Tuning a nanobody against a HigA antidote protein

The target is an addiction module antidote protein of the HigA family, from the Telluria group.

Target sequence: MRTRLEEIHPGEILLAEFLQPLGLTISQLAQEIEVGQEVLATVVDRREAITADLAQRLGKRFKVSAQFWLNLQAEYDKRMLLGHLLP

Starting nanobody, numbered sequentially along the chain: QVQLQESGGGLVQAGGSLRLSCAASGSIGSVILWTWYRQAPGKQREWVATMESSGSTSYASSVEGRFTLSRDNAKNTVYLQMNSLKPEDTAVYYCNLFDLRGSYWGQGTQVTVSS

All structures and binding outcomes here are computed rather than measured.

1. Asn96Tyr + Phe98Met in the binder's CDR3 is predicted to weaken binding to the target. In the starting design, Phe98 rests against the target's Ile8, Ile13 and Glu17, while Asn96 just grazes Glu17. The candidate has no reliable modelled pose, so its contacts are unknown and either mutation could be responsible. The starting design remains the current lead.

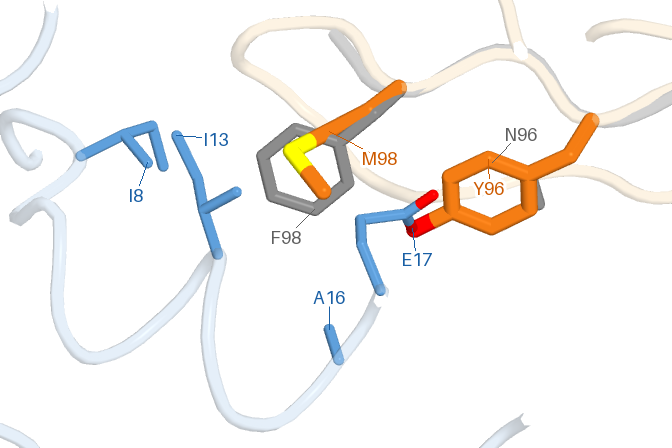
Asn96Tyr + Phe98Met laid onto the starting pose near Ile8, Ile13 and Glu17, with old side chains gray, new ones orange and target residues blue. The close-ups each come from a single predicted structure, whose polar contacts are dashed; the text goes by what most predictions agree on, which may be fewer bonds.

2. If Ile32Leu is made in CDR1, the binder is expected to bind much better. Ile32 lies against the target's Ile8, whereas Leu32 only brushes Phe68 and Leu72, and the whole binder shifts. Its Phe98 leaves Ile8, but its Leu33 gains the target's Phe18, and its Glu52 meets Val64 and hydrogen bonds to the Ser65 backbone. The benefit probably comes from this reseating more than from leucine's own contacts. This becomes the current lead.

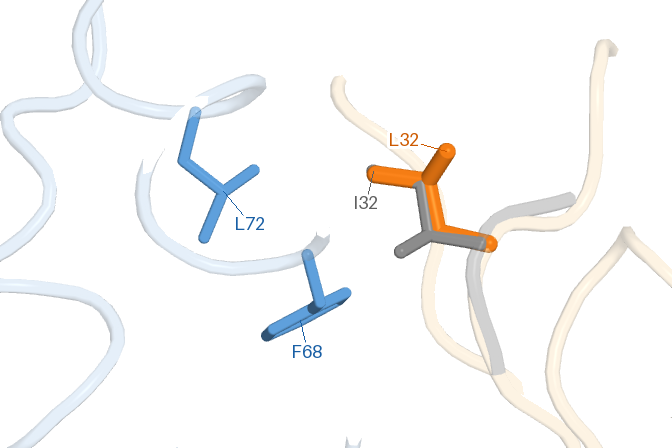
Ile32Leu near the target's Phe68 and Leu72, with the starting binder laid onto the candidate's pose.

3. Phe98Leu + Leu100Gly, both in CDR3, makes the binder stickier toward the target in the prediction. Leu98 keeps the contacts phenylalanine had with the target's Ile13, Glu17 and Phe68. Leu100 only skims Leu5, Ile8, Leu72 and Arg79, and glycine skims all but Leu72. Less bulk may let the loop settle more comfortably, though neither mutation can be credited alone. Both carry forward.

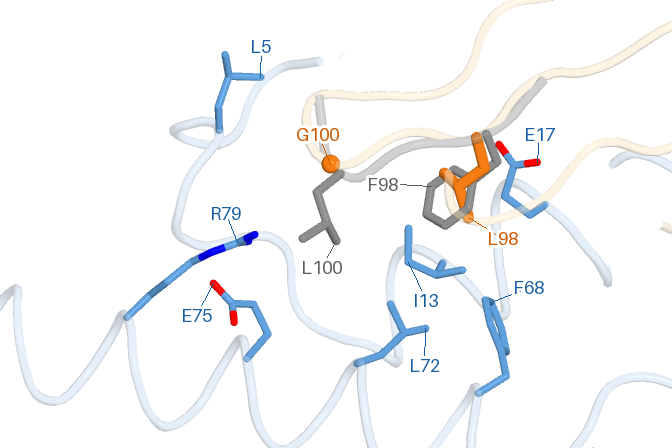
Phe98Leu + Leu100Gly among the target's Leu5, Ile13, Glu17, Phe68, Leu72 and Arg79.

4. The CDR3 mutation Gly102His leaves predicted binding about as it is. Neither glycine nor histidine makes lasting contact with the target, so the added ring seems to find nothing to hold. The current lead keeps Gly102.

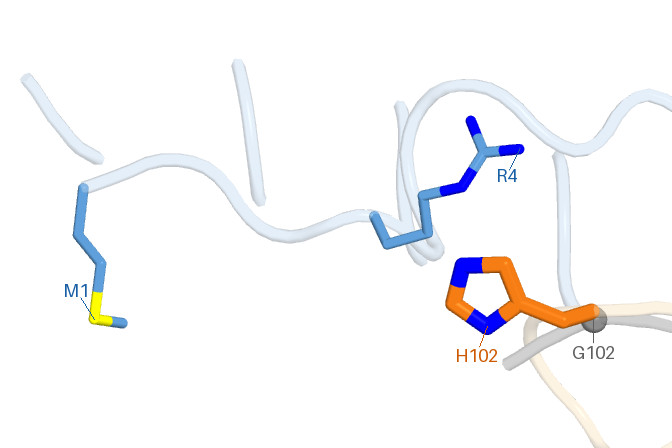
Gly102His with the target's Met1 and Arg4.

5. If Leu98Phe + Gly100Tyr + Ser103Met is made, the binder is predicted to bind far worse. In the current lead, Leu98 sits against the target's Ile13, Glu17 and Phe68, Gly100 makes only glancing contacts, and Ser103 hydrogen bonds to Glu17. The candidate cannot be placed with confidence. Methionine lacks serine's hydroxyl and two rings could crowd CDR3, but these possible costs cannot be separated. All three are dropped.

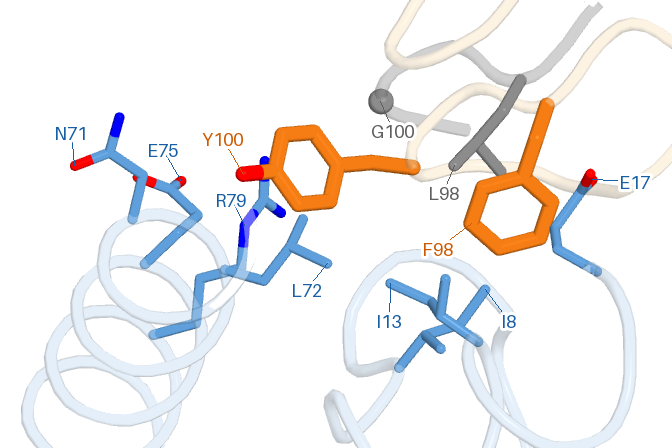
Leu98Phe and Gly100Tyr near the target's Ile8, Ile13, Glu17, Leu72 and Arg79.

6. Val31Ile in CDR1 renders the modelled binder no more or less sticky. Neither side chain steadily touches the target, which probably explains why an extra carbon goes unnoticed. Val31 stays.

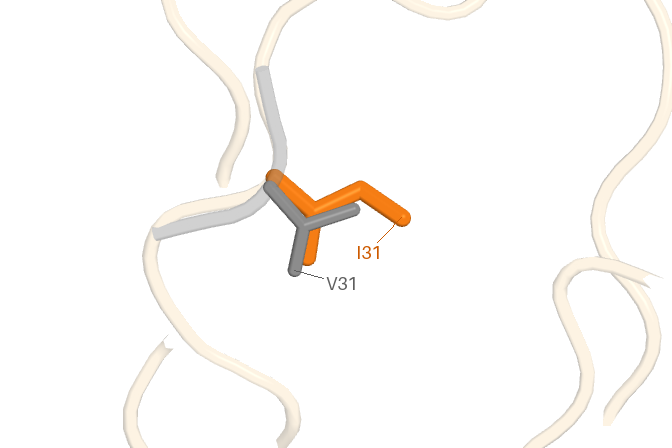
Val31Ile, with no target residue close enough to draw.

7. The CDR3 mutation Arg101Asp is predicted to weaken binding. Arg101 brushes the target's Leu5 and Ile8, and aspartate brushes those plus Arg2. Such faint contacts do not explain the loss, and bringing a negative charge near that arginine yields no net benefit. The current lead is unchanged.

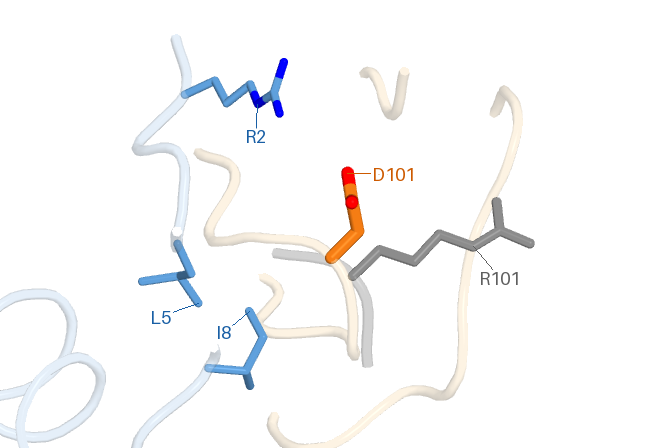
Arg101Asp beside the target's Arg2, Leu5 and Ile8.

8. With Ser56Ala + Ser103Thr + Tyr104Asn, the binder is expected to bind better. Position 56, in CDR2, has no steady target contact before or after. In CDR3, Thr103 keeps serine's hydrogen bond to the target's Glu17, and Asn104 gives up tyrosine's light touch on Met1. Threonine preserves the hydroxyl and may steady the loop, but the contacts do not reveal which mutation helps. All three join the current lead.

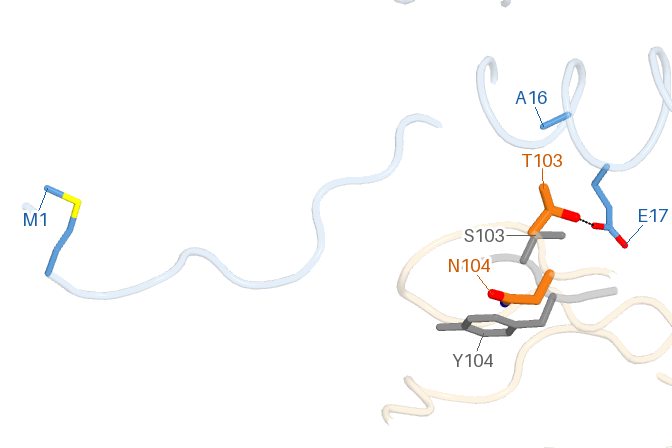
Ser103Thr and Tyr104Asn with the target's Met1, Ala16 and Glu17.

9. Leu32Phe + Asn96Asp + Thr103Asp makes the binder far less sticky in the prediction. Beforehand, Leu32 skims the target's Phe68 and Leu72, Asn96 grazes Glu17, and Thr103 hydrogen bonds to it. Afterward, no trustworthy pose emerges. Two new carboxylates would be likely to repel Glu17, and aspartate cannot normally donate threonine's hydrogen bond, though the larger residue at 32 may also contribute. None is kept.

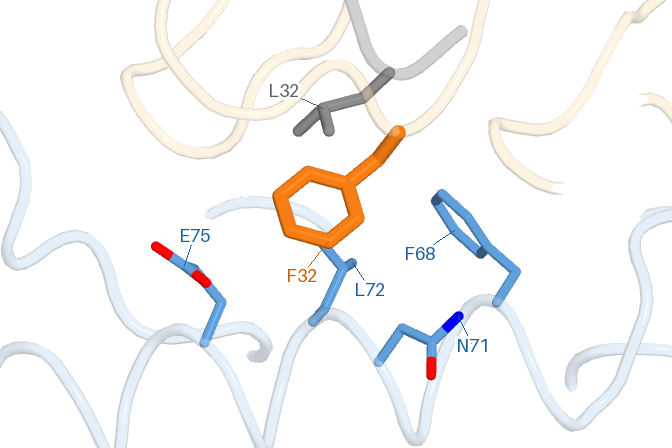
Leu32Phe near the target's Phe68, Asn71, Leu72 and Glu75.

10. The CDR2 mutation Ser58Met greatly weakens predicted binding. Ser58 both nestles against the target's Lys63 and hydrogen bonds to its backbone. Methionine keeps the touch but loses the bond. Because this mutation comes alone, it is good evidence that the site favors a small polar side chain able to reach the backbone. Ser58 stays.

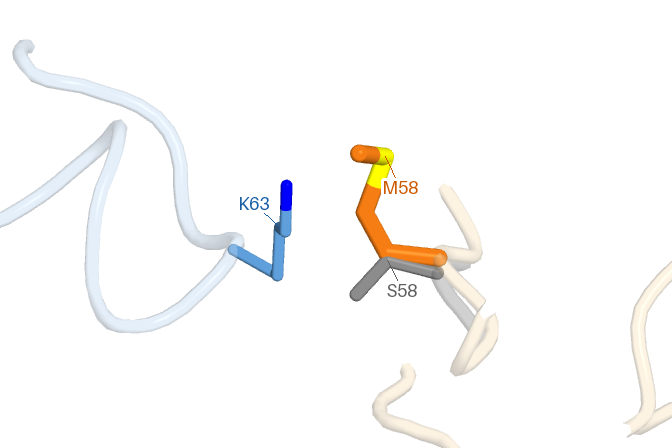
Ser58Met beside the target's Lys63.

11. If Arg101Thr is made in CDR3, the binder is predicted to bind about equally well. Arg101 now lightly touches the target's Glu6 and Ile8, while threonine makes no steady contact. The positive charge therefore looks dispensable, and the loss in candidate 7 may reflect something about aspartate itself. The current lead retains Arg101.

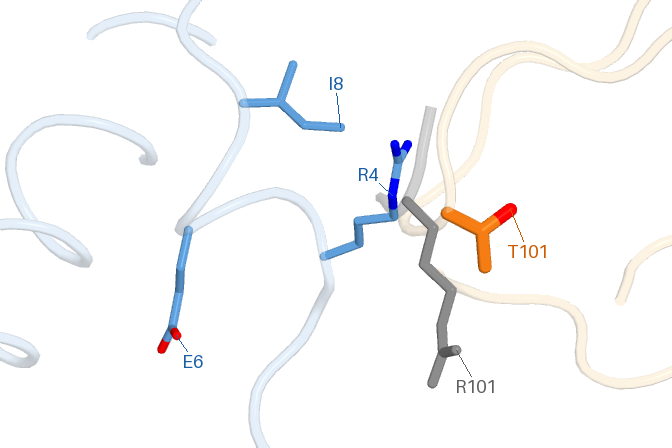
Arg101Thr near the target's Arg4, Glu6 and Ile8.

12. Leu32Tyr + Leu33Ile in CDR1 leaves the modelled binder much less sticky. Leu32 only skirts the target's Phe68 and Leu72, but Leu33 fits against a hydrophobic cluster of Phe18, Val64 and Phe68. The candidate has no dependable pose. Isoleucine branches closer to the backbone and may fit that cluster poorly, or a ring at 32 may upset the seating, as it might in candidate 9. Both leucines stay.

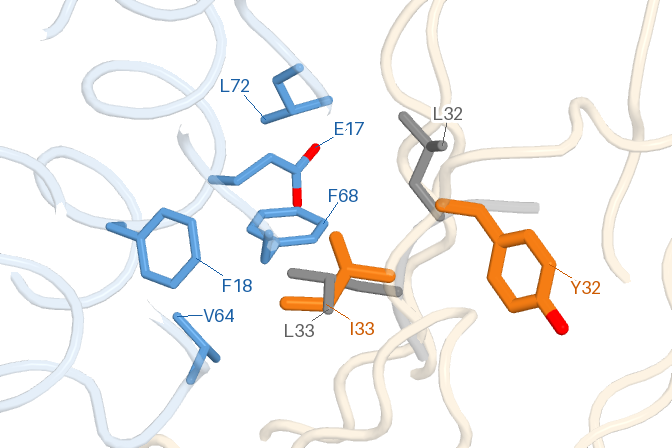
Leu32Tyr + Leu33Ile near the target's Phe18, Val64, Phe68 and Leu72.

13. Ser30Trp + Gly100Met in the binder is predicted to weaken binding. Position 30, in CDR1, stays clear of the target either way. Gly100 grazes the target's Glu6 and Ile8, while methionine reaches Leu5, Ile8, Glu75 and Arg79 without settling firmly on any. Bulk at 100 may be unhelpful, which would fit candidates 3 and 5, but the tryptophan cannot be ruled out. Neither carries forward.

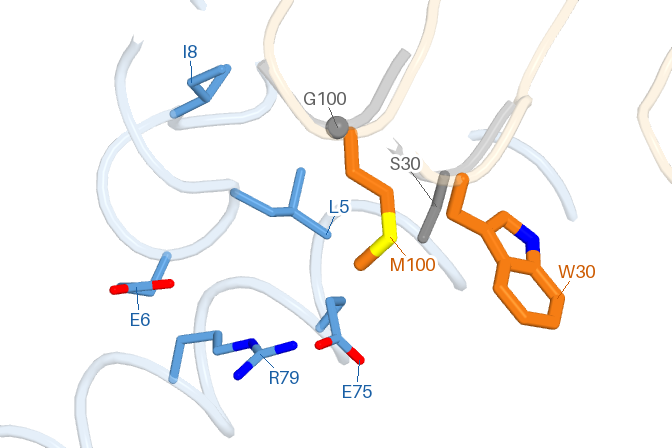
Ser30Trp + Gly100Met with the target's Leu5, Glu6, Ile8, Glu75 and Arg79.

14. If Leu33Gln is made in CDR1, the binder is expected to bind far worse. Leucine covers the target's Phe18, Val64 and Phe68, and with glutamine the complex can no longer be modelled confidently. A polar amide is presumably costly to bury on this oily surface. Together with candidate 12, this suggests that the site needs hydrophobicity and perhaps leucine's particular shape. Leu33 stays.

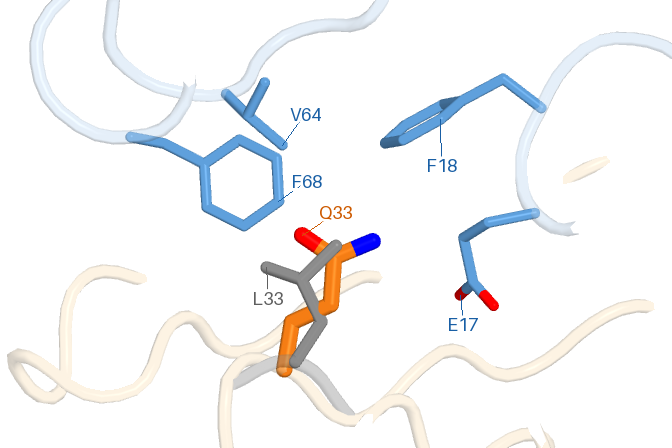
Leu33Gln laid onto the current lead's pose, near the target's Phe18, Val64 and Phe68.

15. Thr35Leu + Glu52Tyr + Asn96Tyr renders the binder far less sticky in the prediction. Thr35 and Asn96 each brush the target's Glu17, while Glu52 in CDR2 leans on Val64 and hydrogen bonds to both the backbone and side chain of Ser65. No convincing pose is found for the candidate. Tyrosine is unlikely to reproduce those bonds, and the other mutations may crowd Glu17. Asn96Tyr also appears in candidate 1, but never alone. All three are discarded.

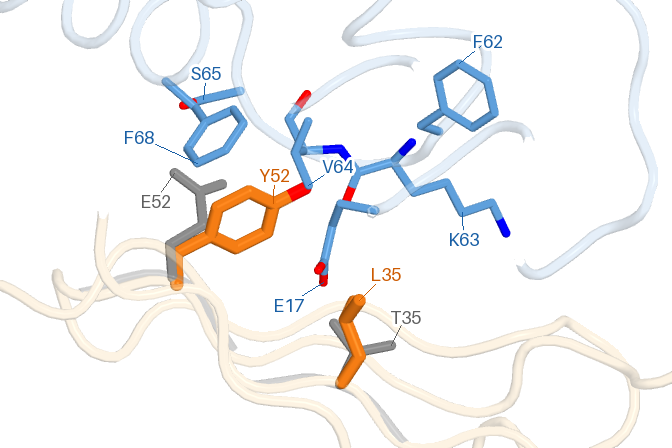
Thr35Leu and Glu52Tyr laid onto the current lead's pose, near the target's Glu17, Val64, Ser65 and Phe68.

16. Tyr59Gly + Leu98Ile sharply weakens predicted binding. Position 59, in CDR2, grazes the target's Lys63 either way. Ile98 holds on to Ile13 and Glu17 but loses Phe68, and the binder's Leu33 loses Phe18. New contacts with Glu17, a hydrogen bond from Asn96 and packing from Trp105, do not compensate. Poorer cover of the target's two rings is a plausible cause, though glycine could also loosen the nanobody's fold. The current lead stands.

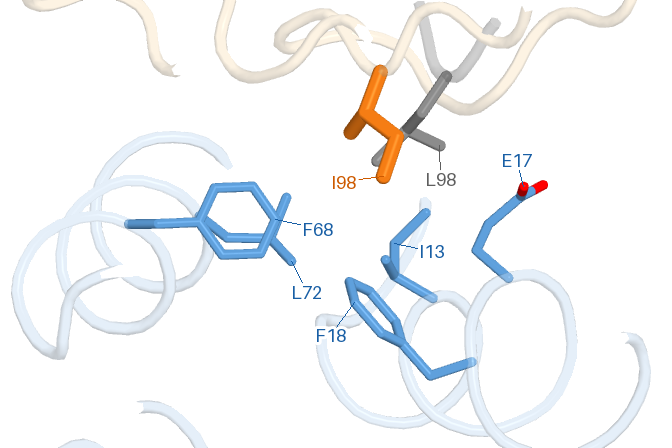
Leu98Ile among the target's Ile13, Glu17, Phe18, Phe68 and Leu72.

17. With Ser30Asn + Thr50Lys + Leu98Phe, the binder is predicted to bind far worse. Position 30 remains away from the target. Lys50, in CDR2, presses on the target's Val64, which threonine only brushes, and Phe98 adds Leu72 to leucine's contacts with Ile13, Glu17 and Phe68. More contact need not mean a better fit: a charge beside valine may be costly, or the ring may be too large. The mutations are not kept.

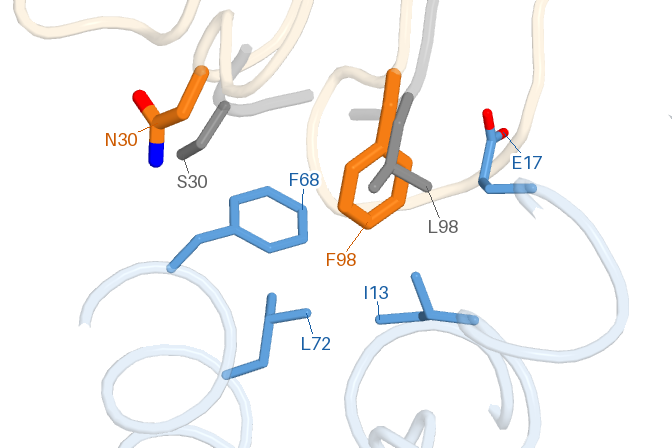
Ser30Asn and Leu98Phe with the target's Ile13, Glu17, Phe68 and Leu72.

18. Asn96Leu + Leu98Pro in CDR3 makes the modelled binder much less sticky. Leu96 lies more firmly against the target's Glu17 than asparagine does, but offers it no polar partner. Pro98 keeps Ile13 and Glu17 and loses Phe68. The pose shifts, and the binder's Thr103 no longer hydrogen bonds to Glu17. Proline may distort the loop, although its effect is not isolated. The current lead is unchanged.

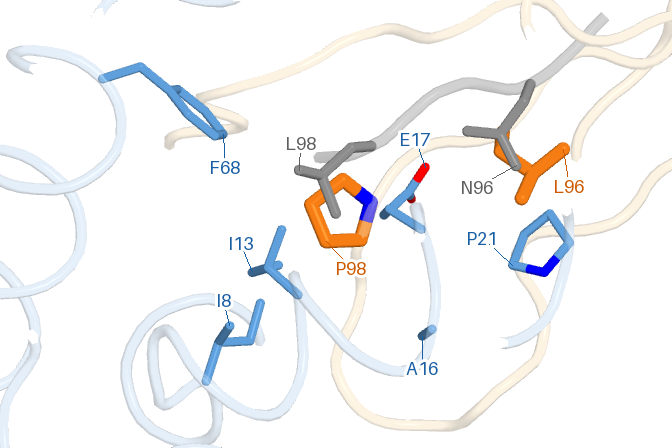
Asn96Leu + Leu98Pro near the target's Ile13, Ala16, Glu17, Pro21 and Phe68.

The best design overall is candidate 8, which carries Ile32Leu + Ser56Ala + Phe98Leu + Leu100Gly + Ser103Thr + Tyr104Asn. It is predicted to bind far better than the starting nanobody, with a confidently modelled interface.

Final sequence: QVQLQESGGGLVQAGGSLRLSCAASGSIGSVLLWTWYRQAPGKQREWVATMESSGATSYASSVEGRFTLSRDNAKNTVYLQMNSLKPEDTAVYYCNLLDGRGTNWGQGTQVTVSS

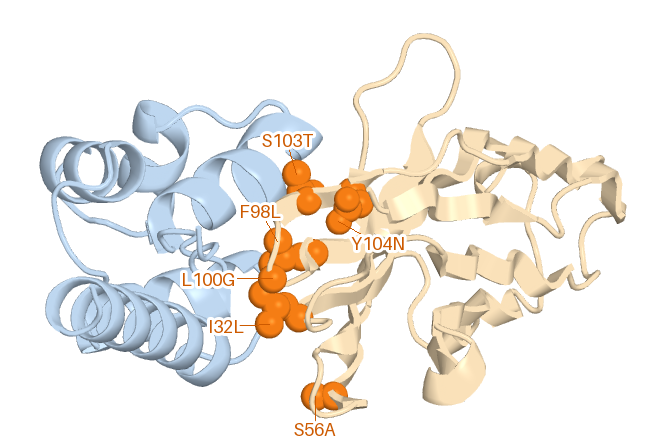
The final complex, with the target pale blue, the binder pale orange and side chains that differ from the start shown as orange spheres.

So what does this target want? The predictions favor closely fitting hydrophobic side chains on its helical patch: binder Leu33 against Phe18, Val64 and Phe68, and binder Leu98 against Ile13, Glu17 and Phe68. Leucine at 32 appears to help seat the binder despite touching little itself. The framework adds Tyr37 against the target's Pro21 and Leu22, Trp105 against Pro21 and Trp47 against Lys63, though none of these is varied here.

Around that core, the predictions favor well-placed hydrogen bonding groups. The binder's Ser58 reaches the target's Lys63 backbone, Glu52 holds Ser65, Tyr37 bonds to the Glu17 backbone, and serine or threonine at 103 bonds to the Glu17 side chain. Binder positions 31 and 102 tolerate the mutations tried, and 101 accepts threonine.

The clearest things to avoid, by prediction, are a polar residue like glutamine at binder position 33, loss of the hydroxyl at 58, and aspartate at 101. Evidence from combined mutations also argues, less directly, against rings at 32, bulk at 100, charge at 50, acidic or bulky residues beside the target's Glu17, and replacing Glu52 or Leu98.